Mutating a minibinder against a lipocalin-like protein

The target is a lipocalin-like domain-containing protein from Hyphomicrobiales: MTDSLTGVWHGTYVQPQVGMVTFLATLIESGGALGGNVTEPCIMRDCPLRTHNASIAGHRSGSAVSFVKRYEPSGCGYDTVFYEGLVNAEVTEIDGRWRLPGTTLSGTFLMVRSTKTAEAIATEKRAKESAR

The starting binder is a 93-residue minibinder: SLEELIERAKEAIKAFLNEDFDKAIEIIEELLKKYPEEELIKLANFKAAIKRAKEAGSPRFIEKLKEKMRRGLFGGLTVAGVEIDFENVEESQ

The site lies mostly across the target's strands. Target Met20, Leu110 and Val112 offer nonpolar surface beside His10, Gly11, Thr12 and Thr22, with the acidic Glu93 and the stretch from Pro16 to Gly19 nearby. The binder meets this surface mainly with its third and fourth helices. All structures here are computed rather than measured, as is every judgment of whether a mutation strengthens, weakens or preserves binding. Each variant is made from, and compared with, the baseline, meaning the best design so far.

The A49H variant is predicted to bind far less strongly than the starting design. Binder Ala49, in helix 3, rests against target Met20, and with histidine there the model finds no reliable placement for the binder. The likely reason is that the helix lies too close to the target to admit a ring.

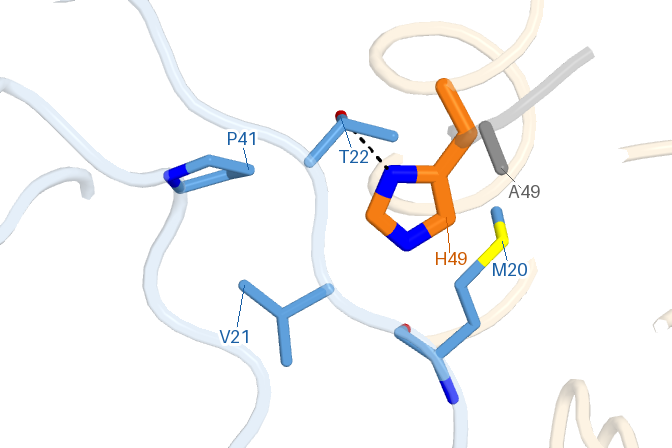
A49H is shown with the old side chain in gray, the new one in orange, and target Met20, Val21, Thr22 and Pro41 in blue. In every panel, a dashed line is a polar contact in that particular model; the text goes by what most predictions agree on, which may be fewer bonds.

S58D in the binder is expected to raise affinity for the target. Binder Ser58, in the loop between helices 3 and 4, only grazes target Val112. Aspartate lies against target His10 and Thr115 and hydrogen-bonds to both the side chain and the backbone of that threonine, a role well suited to a carboxylate. The backbone of binder Ala56 also gains a hydrogen bond to target Lys116. These additions appear to outweigh losses that include the salt bridge from binder Arg60 to target Glu93. S58D joins the baseline.

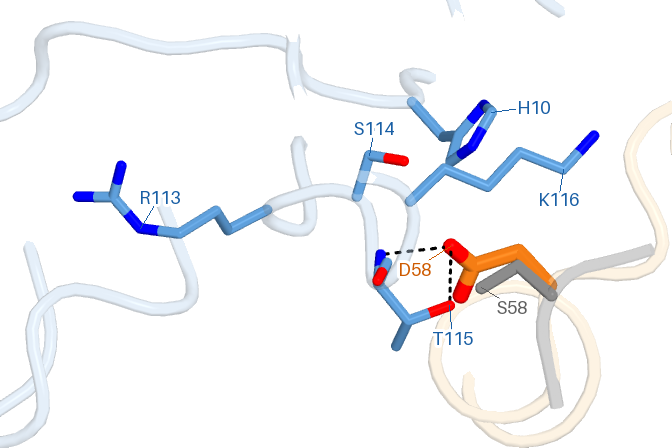
S58D is shown near target His10, Ser114, Thr115 and Lys116, with the old binder laid onto the new pose.

If the binder acquires R52M, the modelled complex becomes far less stable. Binder Arg52 in helix 3 touches target Thr22, and so does methionine. The loss shows up elsewhere, as binder Asp58 gives up its hold on target Thr115. That may account for the drop, although the contacts do not reveal why methionine would cause it.

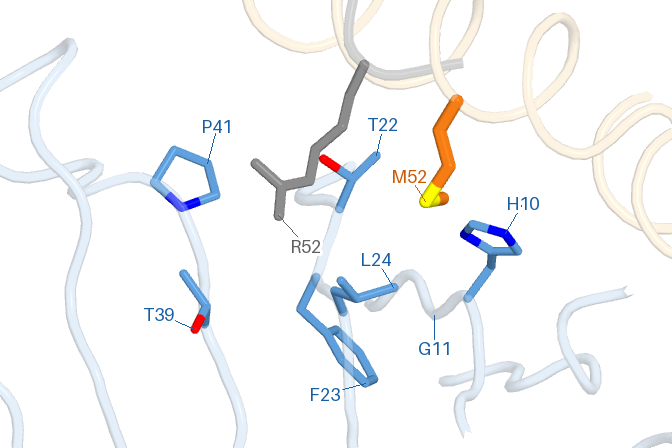
R52M is shown with target residues including His10, Thr22, Leu24 and Pro41.

The prediction for N45E is reduced affinity. Binder Asn45 in helix 3 hydrogen-bonds to the backbone of target Val18, whereas glutamate merely leans on that residue. An amide can donate a hydrogen bond and a carboxylate cannot, which plausibly explains a loss that new contacts elsewhere fail to offset.

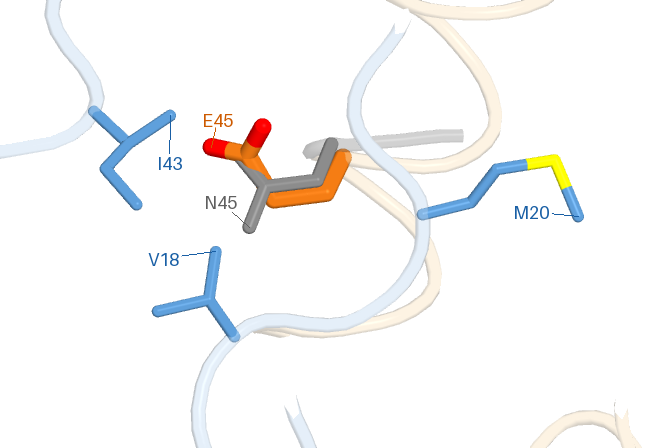
N45E is shown with target Val18, Met20 and Ile43.

The F61L variant is computed to bind far more weakly than the baseline. Binder Phe61 in helix 4 covers target His10, Gly11, Thr22 and Val112. Leucine reaches only His10 and Val112, and binder Asp58 loses part of its grip as well. A glycine leaves a hollow on the face of a strand, and a broad aromatic ring probably fills it better than a smaller, branched side chain.

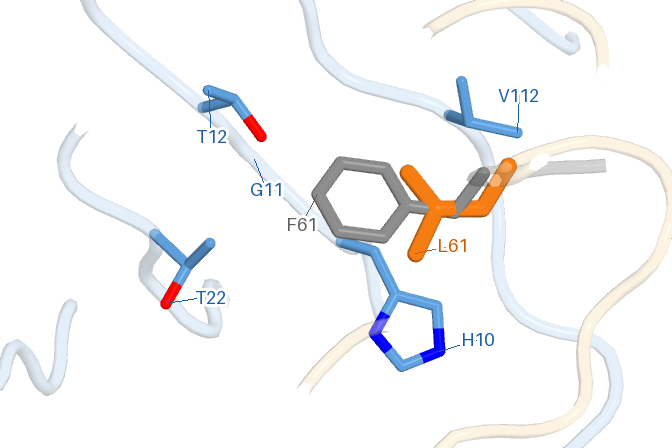
F61L is shown with target His10, Gly11, Thr12, Thr22 and Val112.

F61A is expected to lower affinity sharply. With the ring reduced to a methyl group, the binder no longer has a dependable bound position. Together with the leucine result, this suggests that coverage of the patch around target Gly11 is central to the interface.

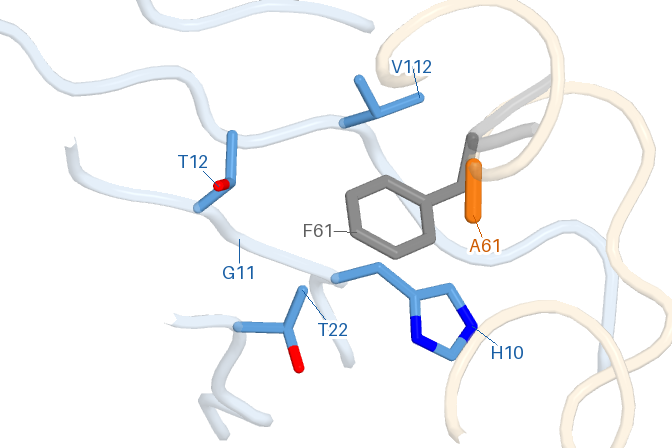
The F61A variant is laid onto the earlier design's pose, beside target His10, Gly11, Thr12, Thr22 and Val112.

With N45D, the complex is predicted to be far less stable. Aspartate touches target Val18 but loses the backbone hydrogen bond that binder Asn45 makes. Since aspartate is almost the same size as asparagine, and both acids fare poorly, the trouble seems to be the missing donor or the added charge rather than length.

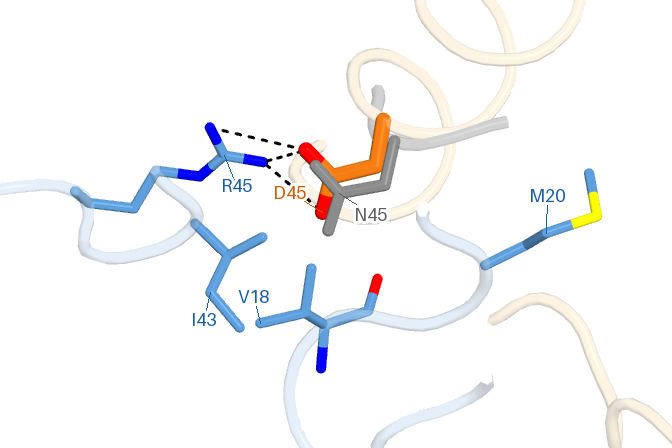
N45D is shown with target Val18, Met20, Ile43 and Arg45.

K64L is computed to be affinity-reducing. Binder Lys64 in helix 4 does two jobs, laying its carbon chain along target Leu110 and Val112 and forming a salt bridge with target Glu93. Leucine keeps the nonpolar contacts and loses Glu93, so the charge pair appears to contribute something that packing alone does not.

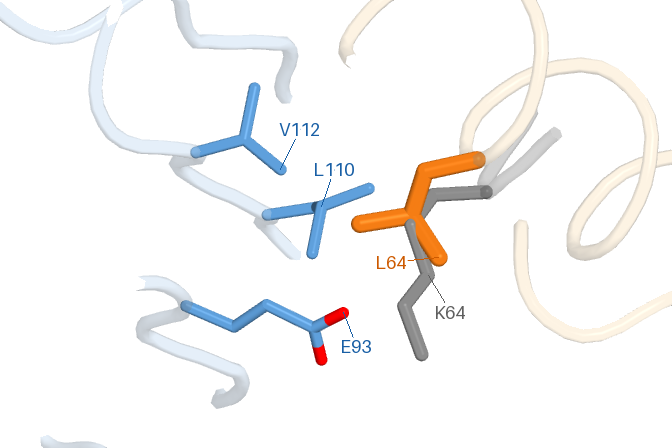
K64L is shown with target Glu93, Leu110 and Val112.

The A49R variant is predicted to bind much less strongly than the baseline. Where binder Ala49 fits against target Met20, arginine leaves the model without a trustworthy complex. A flexible side chain thus does as badly as the histidine ring, which supports the idea that space here is tight.

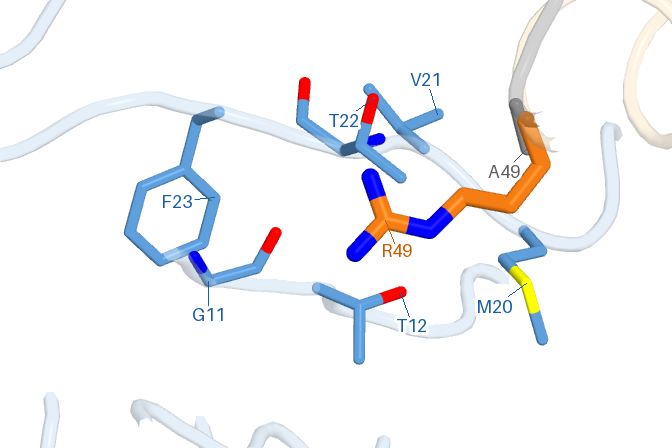
The A49R variant is laid onto the earlier design's pose, near target Thr12, Met20, Val21 and Thr22.

E37D is expected to leave affinity about where it was. Binder position 37 lies in helix 3, and neither glutamate nor aspartate makes a lasting contact with the target. Shortening an acid outside the interface understandably matters little, and the baseline keeps Glu37.

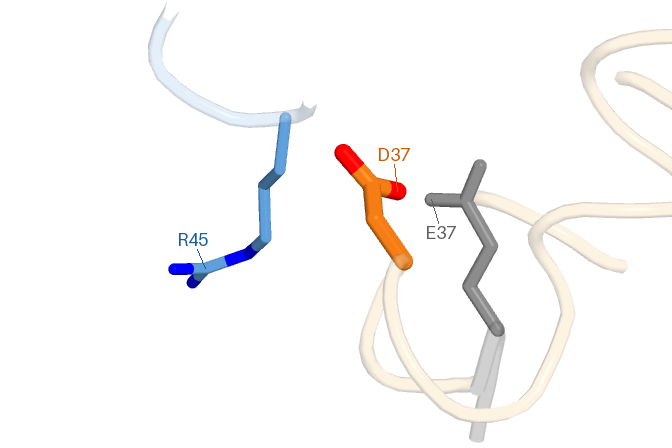
E37D is shown with target Arg45.

Should the binder acquire R52L, the modelled complex is about as stable as before. Leucine keeps the contact that binder Arg52 makes with target Thr22 and adds one with Pro41. Unlike methionine, it leaves the bonds of binder Asp58 in place. A positive charge therefore seems dispensable here, although nonpolar replacements are not interchangeable. Arg52 stays in the baseline.

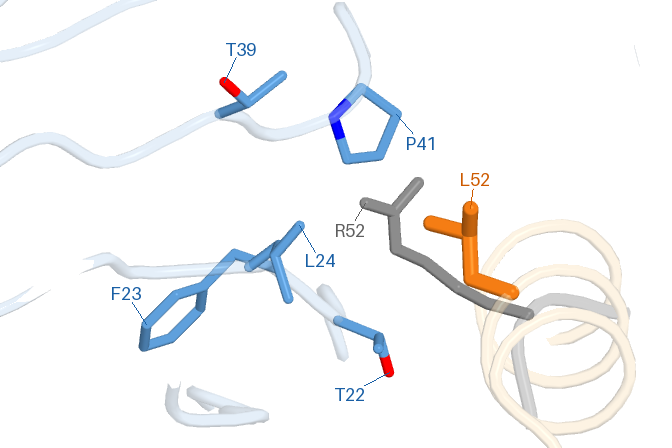
R52L is shown with target Thr22, Phe23, Leu24, Thr39 and Pro41.

The prediction for L65Q is a large loss of affinity. Binder Leu65 in helix 4 sits against target Thr12 and Met20, and the glutamine variant cannot be placed with confidence. Burying a polar amide against methionine probably costs it its bonds to water and offers little in return.

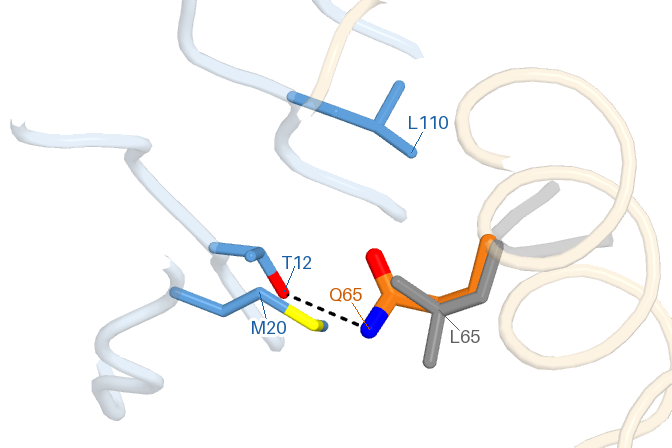
L65Q is shown with target Thr12, Met20 and Leu110.

The D58L variant is computed to bind less strongly than the baseline. Leucine touches target His10 and Ser114 but lacks the hydrogen bonds that binder Asp58 makes to Thr115. The backbone bond from binder Ala56 to target Lys116 also disappears. This loop position seems to need polar pairing more than bulk.

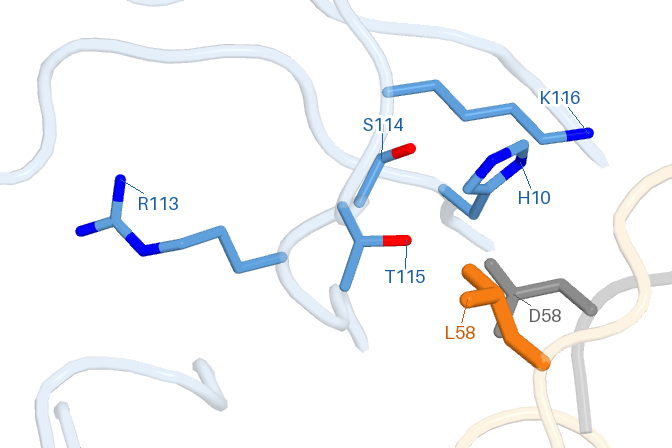
D58L is shown with target His10, Arg113, Ser114, Thr115 and Lys116.

A56L in the binder is expected to lower affinity. At this position in helix 3, leucine retains alanine's backbone hydrogen bond to target Lys116 and adds a contact with His10, while binder Asp58 stops packing against target Thr115. The larger side chain may crowd the neighboring loop, though the contact changes are modest.

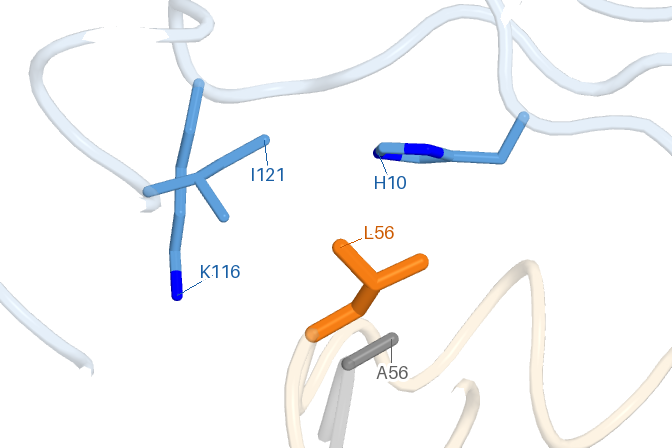
A56L is shown with target His10, Lys116 and Ile121.

Once the binder acquires A48I, the complex is predicted to be more stable. Binder Ala48 in helix 3 has no consistent contact with the target, but isoleucine reaches the nonpolar ring of target Pro41. Binder Arg52 also gains a hydrogen bond to target Thr22, and binder Asp58 one to target Ser114. Added bulk seems to fill open space here, just one residue from the cramped position 49. A48I is carried forward with S58D.

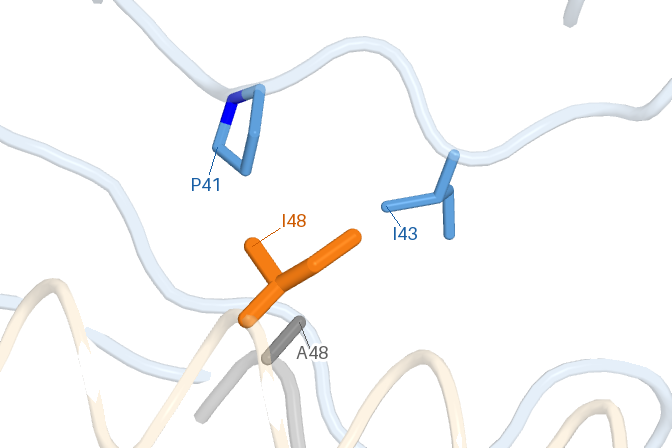
A48I is shown with target Pro41 and Ile43.

K42A is computed to be affinity-enhancing. Binder Lys42 in helix 3 hydrogen-bonds to the backbone of target Pro16 and lies against Val18 and Gly19, while alanine only brushes that stretch. In exchange, binder Ala49 and Met69 pick up contacts with target Met20, and binder Phe61 with target Thr12. Removing the long side chain may let the helices settle more closely, which would be worth more than the lost bond. K42A joins the baseline.

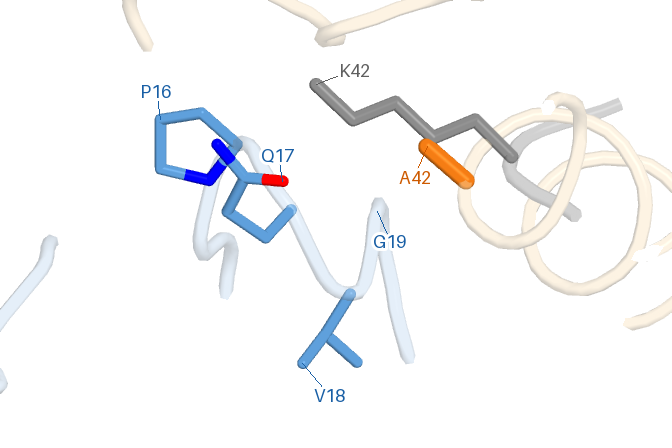
K42A is shown with target Pro16, Gln17, Val18 and Gly19.

The best design combines K42A, A48I and S58D, has a confidently modelled interface, and is predicted to bind far better than the start: SLEELIERAKEAIKAFLNEDFDKAIEIIEELLKKYPEEELIALANFKIAIKRAKEAGDPRFIEKLKEKMRRGLFGGLTVAGVEIDFENVEESQ

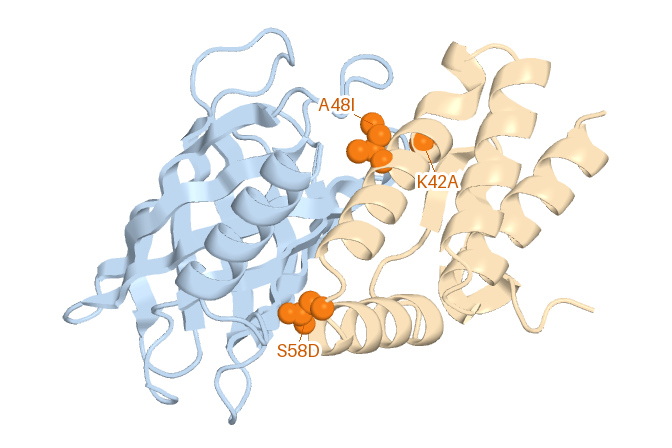
The final complex is shown with the target in pale blue, the binder in pale orange, and the side chains changed by K42A, A48I and S58D as orange spheres.

Against this target, the predictions favor a closely fitted nonpolar center. On the binder, that means an aromatic ring at position 61 over target Gly11 and its neighbors, leucine at 65 against target Thr12 and Met20, and a small alanine at 49 beside the same methionine. Nearby, they favor isoleucine at binder position 48 to reach target Pro41, and alanine over lysine at 42.

Around that center, they favor well-matched polar groups on the binder: asparagine at 45 for the backbone of target Val18, aspartate at 58 for target His10, Ser114 and Thr115, and lysine at 64 for target Glu93. Binder position 52 accepts arginine or leucine, but does poorly with methionine. The other changes to avoid are large side chains at 49 or 56, acids at 45, smaller residues at 61, a polar residue at 65, and nonpolar replacements at 58 or 64.